The target was a thioredoxin family protein, with the sequence: MDIKILGTGCCNCLRLEVLVLEVLDELRVRGATVEKVADERTMSYFLVGDSPPGLVINGELVSAGRVPSKSEISRWITKVMGEIEHE

The starting minibinder was: QLRKNAGKNLSRRNTRRYYVALIKLTFHEIAEELGLPEEVFRYLEEISREEYKVEEKRRVLEEIRRRLGEFEEFLRRLERMIEEAIRIYREVMQ

Predicted starting complex, target first:
Amino acid sequence: MDIKILGTGCCNCLRLEVLVLEVLDELRVRGATVEKVADERTMSYFLVGDSPPGLVINGELVSAGRVPSKSEISRWITKVMGEIEHE
Amino acid sequence: QLRKNAGKNLSRRNTRRYYVALIKLTFHEIAEELGLPEEVFRYLEEISREEYKVEEKRRVLEEIRRRLGEFEEFLRRLERMIEEAIRIYREVMQ
Repeated sequence: MDIKILGTGCCNCLRLEVLVLEVLDELRVRGATVEKVADERTMSYFLVGDSPPGLVINGELVSAGRVPSKSEISRWITKVMGEIEHE
Repeated sequence: QLRKNAGKNLSRRNTRRYYVALIKLTFHEIAEELGLPEEVFRYLEEISREEYKVEEKRRVLEEIRRRLGEFEEFLRRLERMIEEAIRIYREVMQ
């Protein structure tokens, strides 16, 4: 599982990072890669340009321009966990 | 503020990432609540770029707390200077 947080050290980007890691901890996900990405090329690719923070899970942009709730993040991570088990 | 037992189910790399992010976020929230200037935020970012062991993170938080105390003292001194200037102005303009 690959998780990218798109944006630079803004307060909302930090909030998102904390929430993602808390969800991974609660769901006992030890194999997830978490990366902060701020390069303009990657942010343009995911169309997040002027709308940090962005949340990308296994290459899919699930949120942009806001800090999603812990429940939303948990649902997205759980969905991806189910997809991995089927593959 | 650091939570007890948080991150026990994370990899070592993600545990470190979590504590670094949590410390930065906690201090940003405190600084916003206190109305501290942007220079304090910049200092926090400089400190947070360095990798620290868990025990070193407590020392960093204590140093930040001391620097906030120094900044608060500067603001109190400025406030006293303004109050004195107002008092002098009132005496002159009577």

All the structures and binding outcomes that follow were predicted by computer, and none was measured.

If N9Q, S11W and L22W were introduced into the binder, predicted binding weakened sharply. In the starting design, loop residue Asn9 hydrogen-bonded to the target's Asp25 and rested against its Arg28. The binder's Ser11 grazed target Arg30, and Leu22, on the binder's first helix, lay against target Val18. The variant could not be placed reliably on the target. Two bulky tryptophans may have crowded the interface, or the longer glutamine may have misplaced its hydrogen bonds. The starting design remained the parent sequence, the one on which the next variant was built.

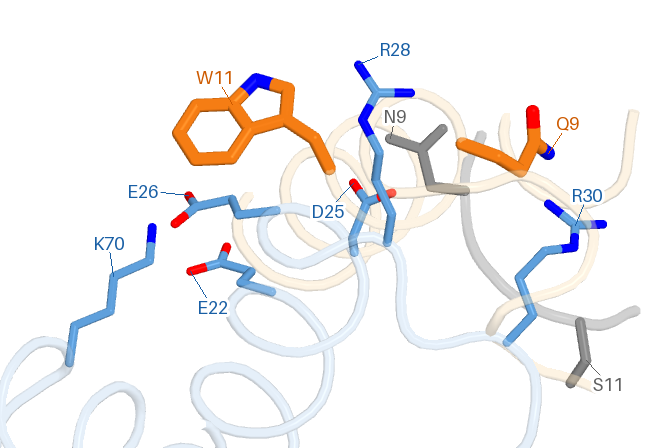
Binder mutations N9Q and S11W are laid onto the earlier pose, with old side chains gray, new ones orange, and target residues, including Asp25, Arg28 and Arg30, blue. Dashes in these pictures mark polar contacts in a single prediction; the text follows the consensus of the predictions, so the two can differ.

Bearing K8L and Y18L, the binder was predicted to bind with about the same strength. Its Tyr18 had touched the target's Leu21 and hydrogen-bonded to Glu22 beside it. Leucine gave up that bond and settled against target Val18 and Leu21. In the binder's loop, Leu8 leaned on target Asp25, while Gly7 and Asn9 each lost a hydrogen bond to that residue. New packing perhaps offset the lost bonds, and neither mutation was kept.

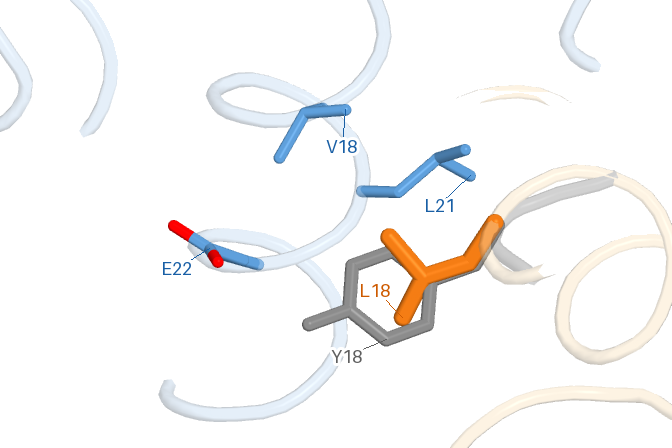
Binder mutation Y18L is shown with target Val18, Leu21 and Glu22.

In the variant with L10F and E29M, the binder's computed hold on the target was far weaker. Its Leu10 had nestled against target Leu24 and Asp25, and its Glu29 had formed a salt bridge with target Arg15. Phenylalanine may have been too large for that spot, and methionine had no charge to offer, but without a dependable bound structure the cause stayed open. Both were dropped.

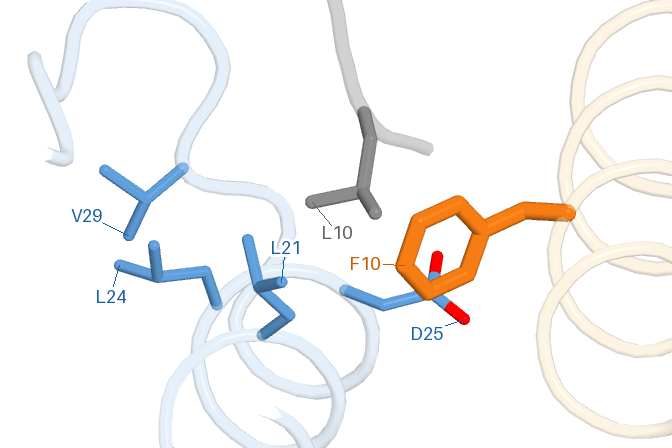
Binder mutation L10F is overlaid on the earlier pose, near target Leu21, Leu24, Asp25 and Val29.

Predicted binding under A6V and H28F was improved. Binder Ala6 had only brushed target Asp25, whereas valine packed against it. Binder His28 had touched target Cys11, and phenylalanine reached Leu14 as well, plausibly because a nonpolar ring suited that hydrophobic patch. Elsewhere, the binder's Lys8 gained a backbone hydrogen bond to target Asp25, its Tyr18 met target Val18, and its Ser48 bonded to the backbone of target Gly9, although its Asn9 lost a bond to Asp25. Neither mutation was tested alone, and both entered the parent sequence.

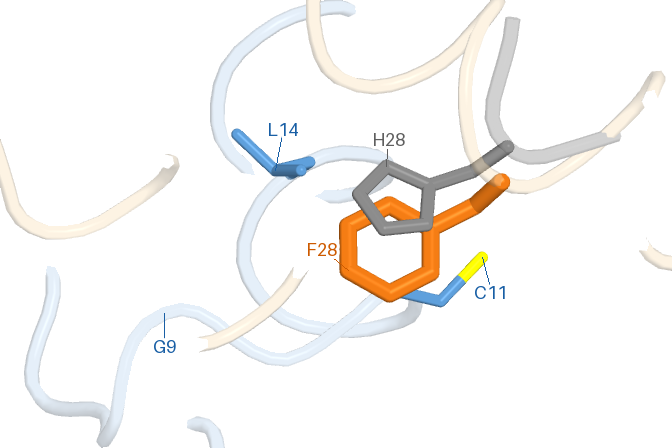
Binder mutation H28F appears beside target Gly9, Cys11 and Leu14.

Introducing N5G and E29L gave a decline in predicted binding. In this parent sequence, neither Asn5 nor Glu29 held a steady contact, and their replacements merely skimmed the target's Asp25 and Arg15, respectively. A helical turn from position 29, however, binder Glu32 lost its salt bridge to target Arg15. That loss, or a loop loosened by glycine, may have been the cost. The variant was set aside.

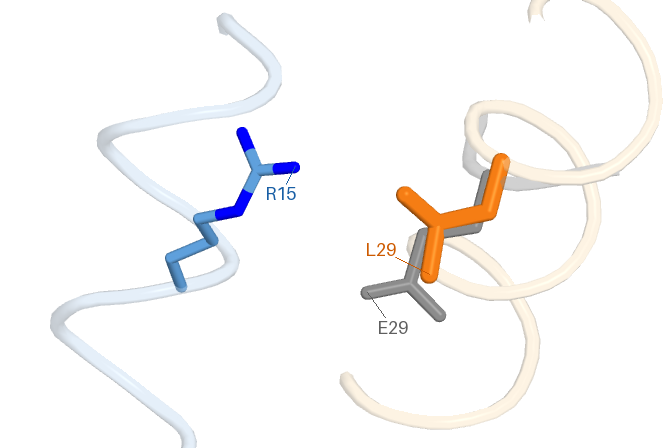
Binder mutation E29L is drawn with target Arg15.

If A21S and R49P were introduced, modelled binding weakened. Serine kept binder Ala21's packing against target Glu17 and added a hydrogen bond to it. On the binder's second helix, though, proline removed Arg49's packing and hydrogen bond with target Thr8, and neighbouring Ser48 let go of target Gly9. Proline's tendency to disrupt helices may have outweighed anything the serine offered, and the parent sequence stood.

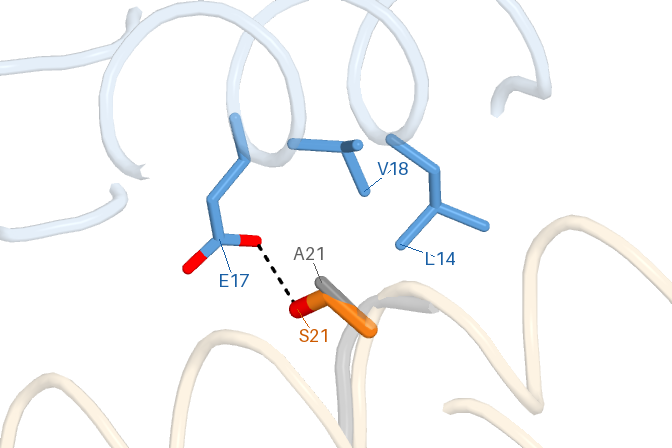
Binder mutation A21S is shown with target Leu14, Glu17 and Val18.

Bearing E29L, S48A and F71Y, the binder was predicted to bind far more strongly. The contacts did little to explain this. Binder Leu29 only grazed target Arg15, and position 71 had no steady contact before or after. Alanine at binder position 48 exchanged the serine's hydrogen bond for glancing contacts with target Gly9, Leu14 and Lys36. E29L had now appeared in both a loss and a gain, a reminder of how little a combined variant could say about any one mutation. All three were carried forward.

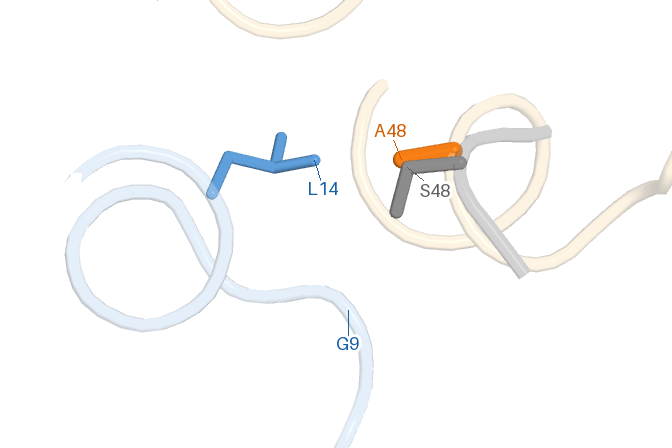
Binder mutation S48A appears near target Gly9 and Leu14.

In the variant with N9E, A21G and E45I, the predicted hold was much weaker, and no credible bound arrangement emerged. Binder Asn9 had hydrogen-bonded to target Asp25, so glutamate there may have brought like charges together. Glycine removed the methyl group that binder Ala21 had set against target Glu17, and could also have softened the helix. Binder Glu45 had only brushed target Gly9 and Cys10. None of these mutations was retained.

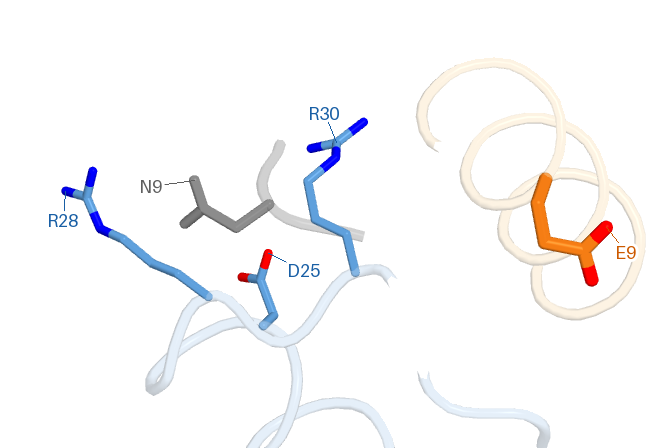
Binder mutation N9E is laid onto the earlier pose, with target Asp25, Arg28 and Arg30.

Computed binding under K4F, F28V and R49E was badly impaired. Valine at binder position 28 still touched target Cys11 but no longer reached Leu14, which suggested that being hydrophobic was not enough without the ring's reach. The binder also lost Arg49's packing against target Thr8 and Lys4's faint contact with target Glu26. Any of these could have contributed, and the variant was discarded.

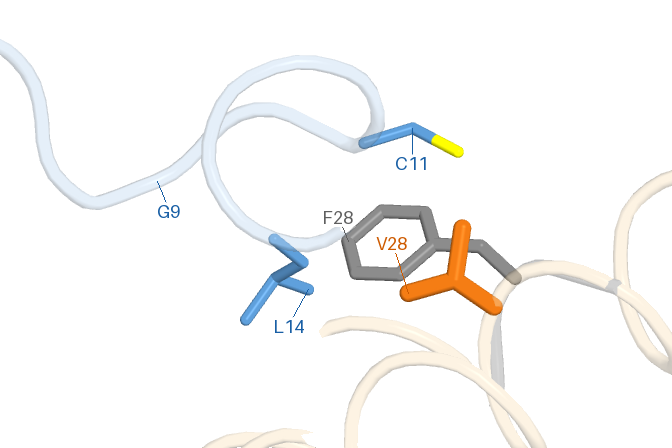
Binder mutation F28V is drawn beside target Gly9, Cys11 and Leu14.

Introducing K8R, L10A and N14Q brought a steep decline in predicted binding, with no trustworthy placement on the target. The backbone of binder Lys8 had bonded to target Asp25 and Arg30, something arginine could in principle also do. Alanine, however, lacked the bulk that binder Leu10 had laid against target Leu24 and Asp25. Binder Asn14 had touched target Leu21 and bonded to the backbone of target Ala32, a distance that glutamine may have overshot. The parent sequence was unchanged.

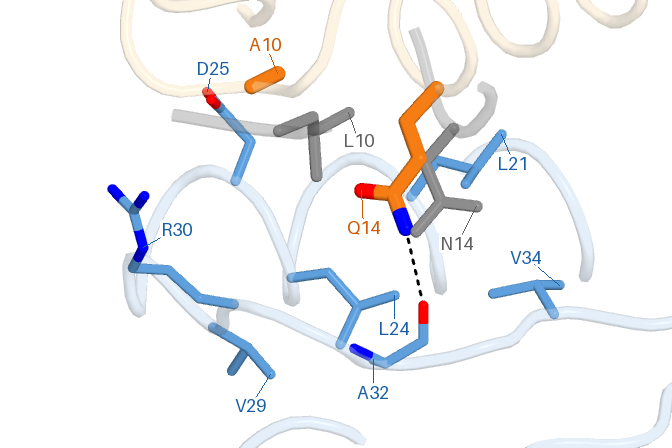
Binder mutations L10A and N14Q are shown among target residues including Leu21, Leu24, Asp25, Arg30 and Ala32.

If K24R, L25D and F28L were introduced, expected binding fell greatly, and the complex could not be modelled with confidence. All three original binder residues had pressed against target Leu14, with Leu25 also meeting target Arg15 and Phe28 target Cys11. Aspartate was the likeliest culprit, given the cost of burying a charge against leucine, though losing the ring at position 28 may have added to it. The mutations were not kept.

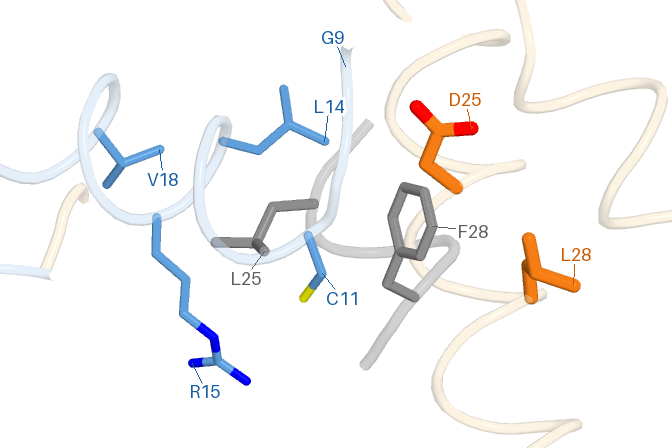
Binder mutations L25D and F28L are overlaid on the earlier pose, near target Cys11, Leu14, Arg15 and Val18.

Bearing V6N and K24W, the binder was predicted to bind far less strongly. Tryptophan kept binder Lys24's contact with target Leu14 and removed a positive charge near target Lys36, which looked reasonable enough. But asparagine lost binder Val6's packing against target Glu22 and Asp25, and the backbones of binder Gly7 and Lys8 released Asp25. That aspartate gained a salt bridge from binder Lys8 and a hydrogen bond from Asn9, while binder Leu22 replaced Tyr18 against target Val18. These gains apparently did not compensate, and the parent sequence stayed.

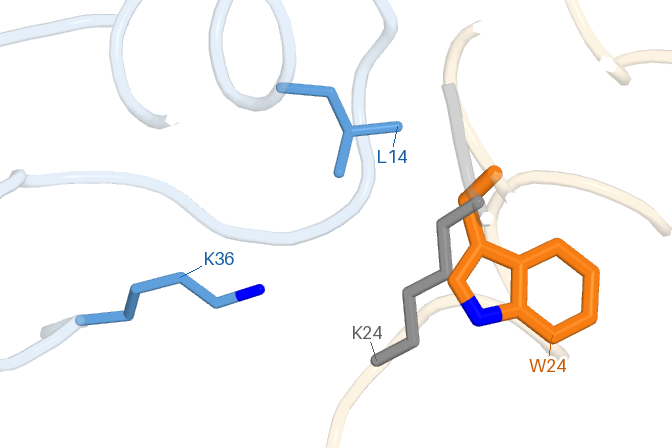
Binder mutation K24W appears with target Leu14 and Lys36.

In the variant with Q1N and E63R, the binder's modelled hold was stronger. Neither position, one at the start of the binder and the other on its third helix, touched the target steadily before or after. Binder Leu22 did gain packing against target Val18, so the effect may have been indirect, but the contacts did not show how. Both mutations joined the parent sequence.

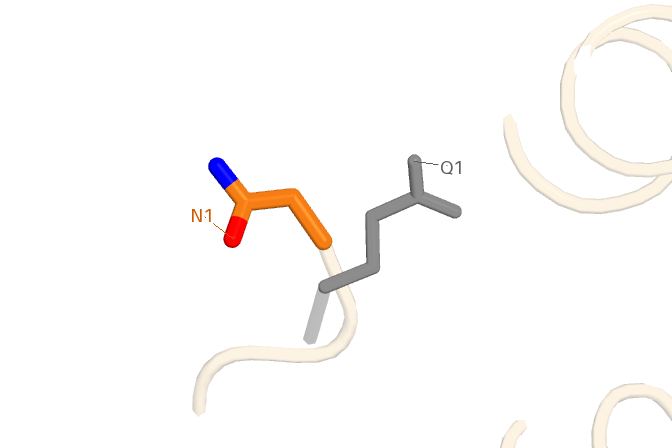
Binder mutation Q1N is shown, with no target residue close enough to draw.

Predicted binding under Y18R and F28I was severely impaired, leaving no reliable pose. Binder Tyr18 had spread across target Val18, Leu21 and Glu22, hydrogen-bonding to the last. Arginine might have paired with that glutamate, but probably served the nonpolar surface less well than tyrosine or the earlier leucine. Isoleucine, like valine before it, may have been too short to span target Cys11 and Leu14. Both aromatic residues stayed in the parent sequence.

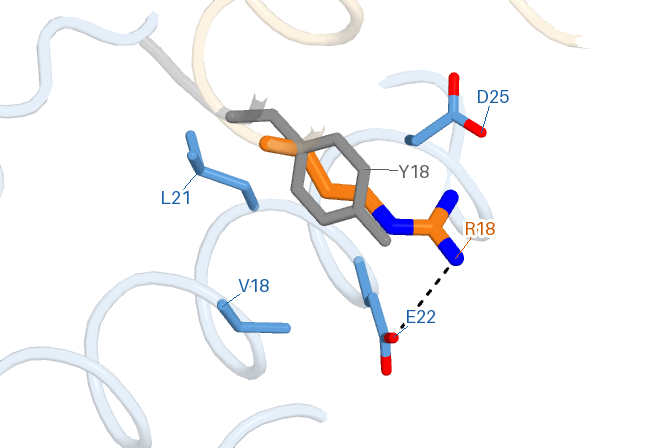
Binder mutation Y18R is laid onto the earlier pose, beside target Val18, Leu21, Glu22 and Asp25.

Introducing Y52D and K53E produced essentially no shift in predicted binding. Both positions lay in a binder loop with no lasting target contact in either version, which probably explained why so large a change in charge was tolerated. The mutations were not carried forward.

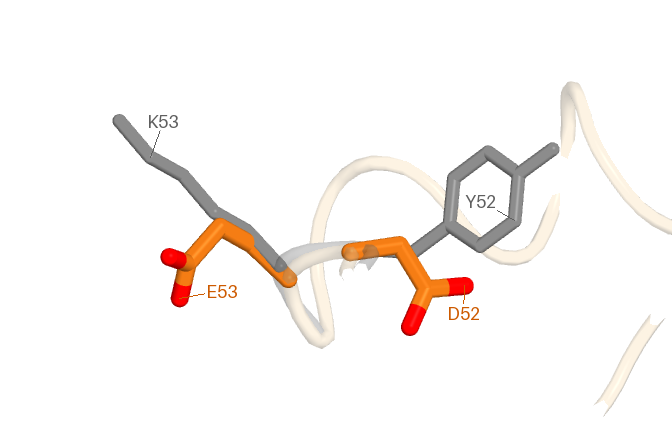
Binder mutations Y52D and K53E appear with no target residue in drawing range.

If N5G, E72R and E79R were introduced, computed binding weakened markedly. Binder position 5 grazed target Asp25 either way, and the two charge reversals on the binder's fourth helix made no steady contact. Binder Arg3 gained a salt bridge to target Glu22, while binder Leu10 lost its backbone hydrogen bond to target Arg30. These shifts hardly accounted for so large a drop. Both variants containing N5G had fared worse, consistent with an overly flexible loop, though neither isolated it. This one was dropped too.

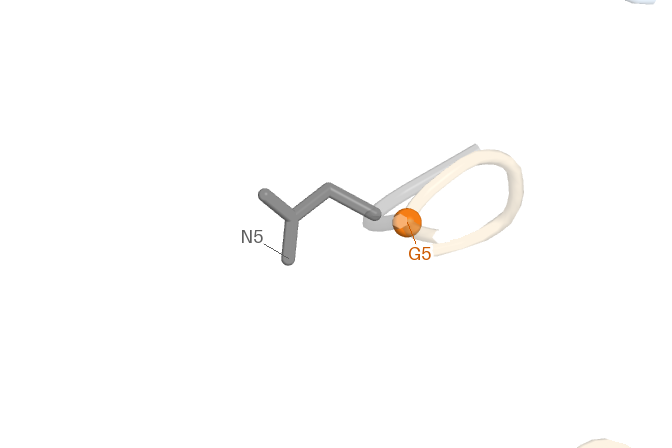
Binder mutation N5G is shown without target residues, none being near enough to draw.

Bearing G7N, R17E and E32R, the binder was expected to bind much less strongly, and it found no convincing position on the target. Its Arg17 had formed a salt bridge with target Glu17, lain against target Leu21 and Val34, and bonded to the Val34 backbone. Its Glu32 had paired with target Arg15. Reversing both charges presumably turned attraction into repulsion, and asparagine may have disturbed the backbone bond from binder Gly7 to target Asp25. The parent sequence was retained.

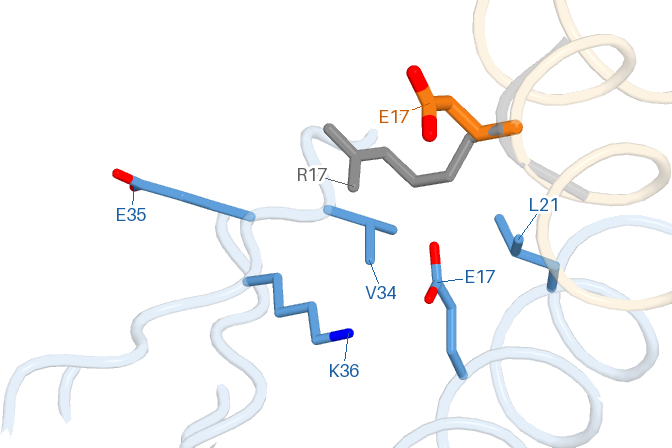
Binder mutation R17E is overlaid on the earlier pose, with target Glu17, Leu21, Val34 and Lys36.

The best design overall therefore carried Q1N, A6V, H28F, E29L, S48A, E63R and F71Y. It was predicted to bind far better than the starting design, through a confidently modelled interface.

Its sequence was: NLRKNVGKNLSRRNTRRYYVALIKLTFFLIAEELGLPEEVFRYLEEIAREEYKVEEKRRVLERIRRRLGEYEEFLRRLERMIEEAIRIYREVMQ

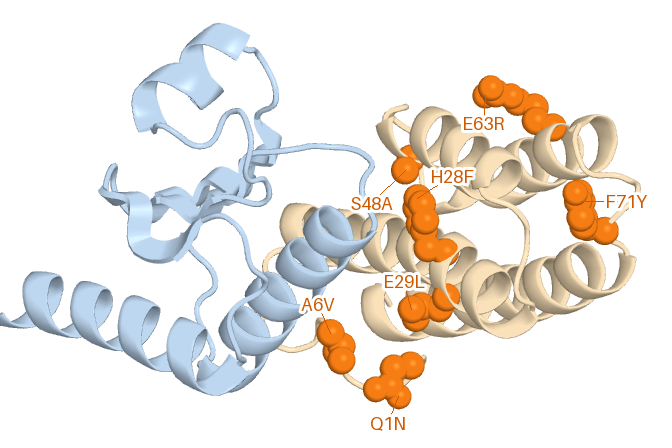
The whole final complex is shown with the target pale blue, the binder pale orange, and side chains that differ from the start as orange spheres.

So what did this target want from a binder? Since mutations always came in groups, the preferences at single positions remained inferences. The predictions favored a binder loop, from Val6 to Leu10, held against target Asp25 and Arg30 by backbone hydrogen bonds, with asparagine at 9 and medium-sized nonpolar side chains at 6 and 10.

Along the binder's first helix, they favored hydrophobic cover for the target's Cys11, Leu14, Val18 and Leu21, supplied by tyrosine or perhaps leucine at 18, leucines at 22 and 25, and phenylalanine at 28. Around that strip they favored matched polar partners, with binder Asn14 facing the backbone of target Ala32, binder Arg17 facing target Glu17, and binder Glu32 facing target Arg15. Small alanines sufficed at binder positions 21 and 48, against target Glu17 and Gly9.

The predictions went against variants that reversed those salt bridges, put charge into the hydrophobic strip, replaced the ring at 28 with a smaller aliphatic side chain, resized the binder's Leu10, or brought glycine or proline into the helices that met the target.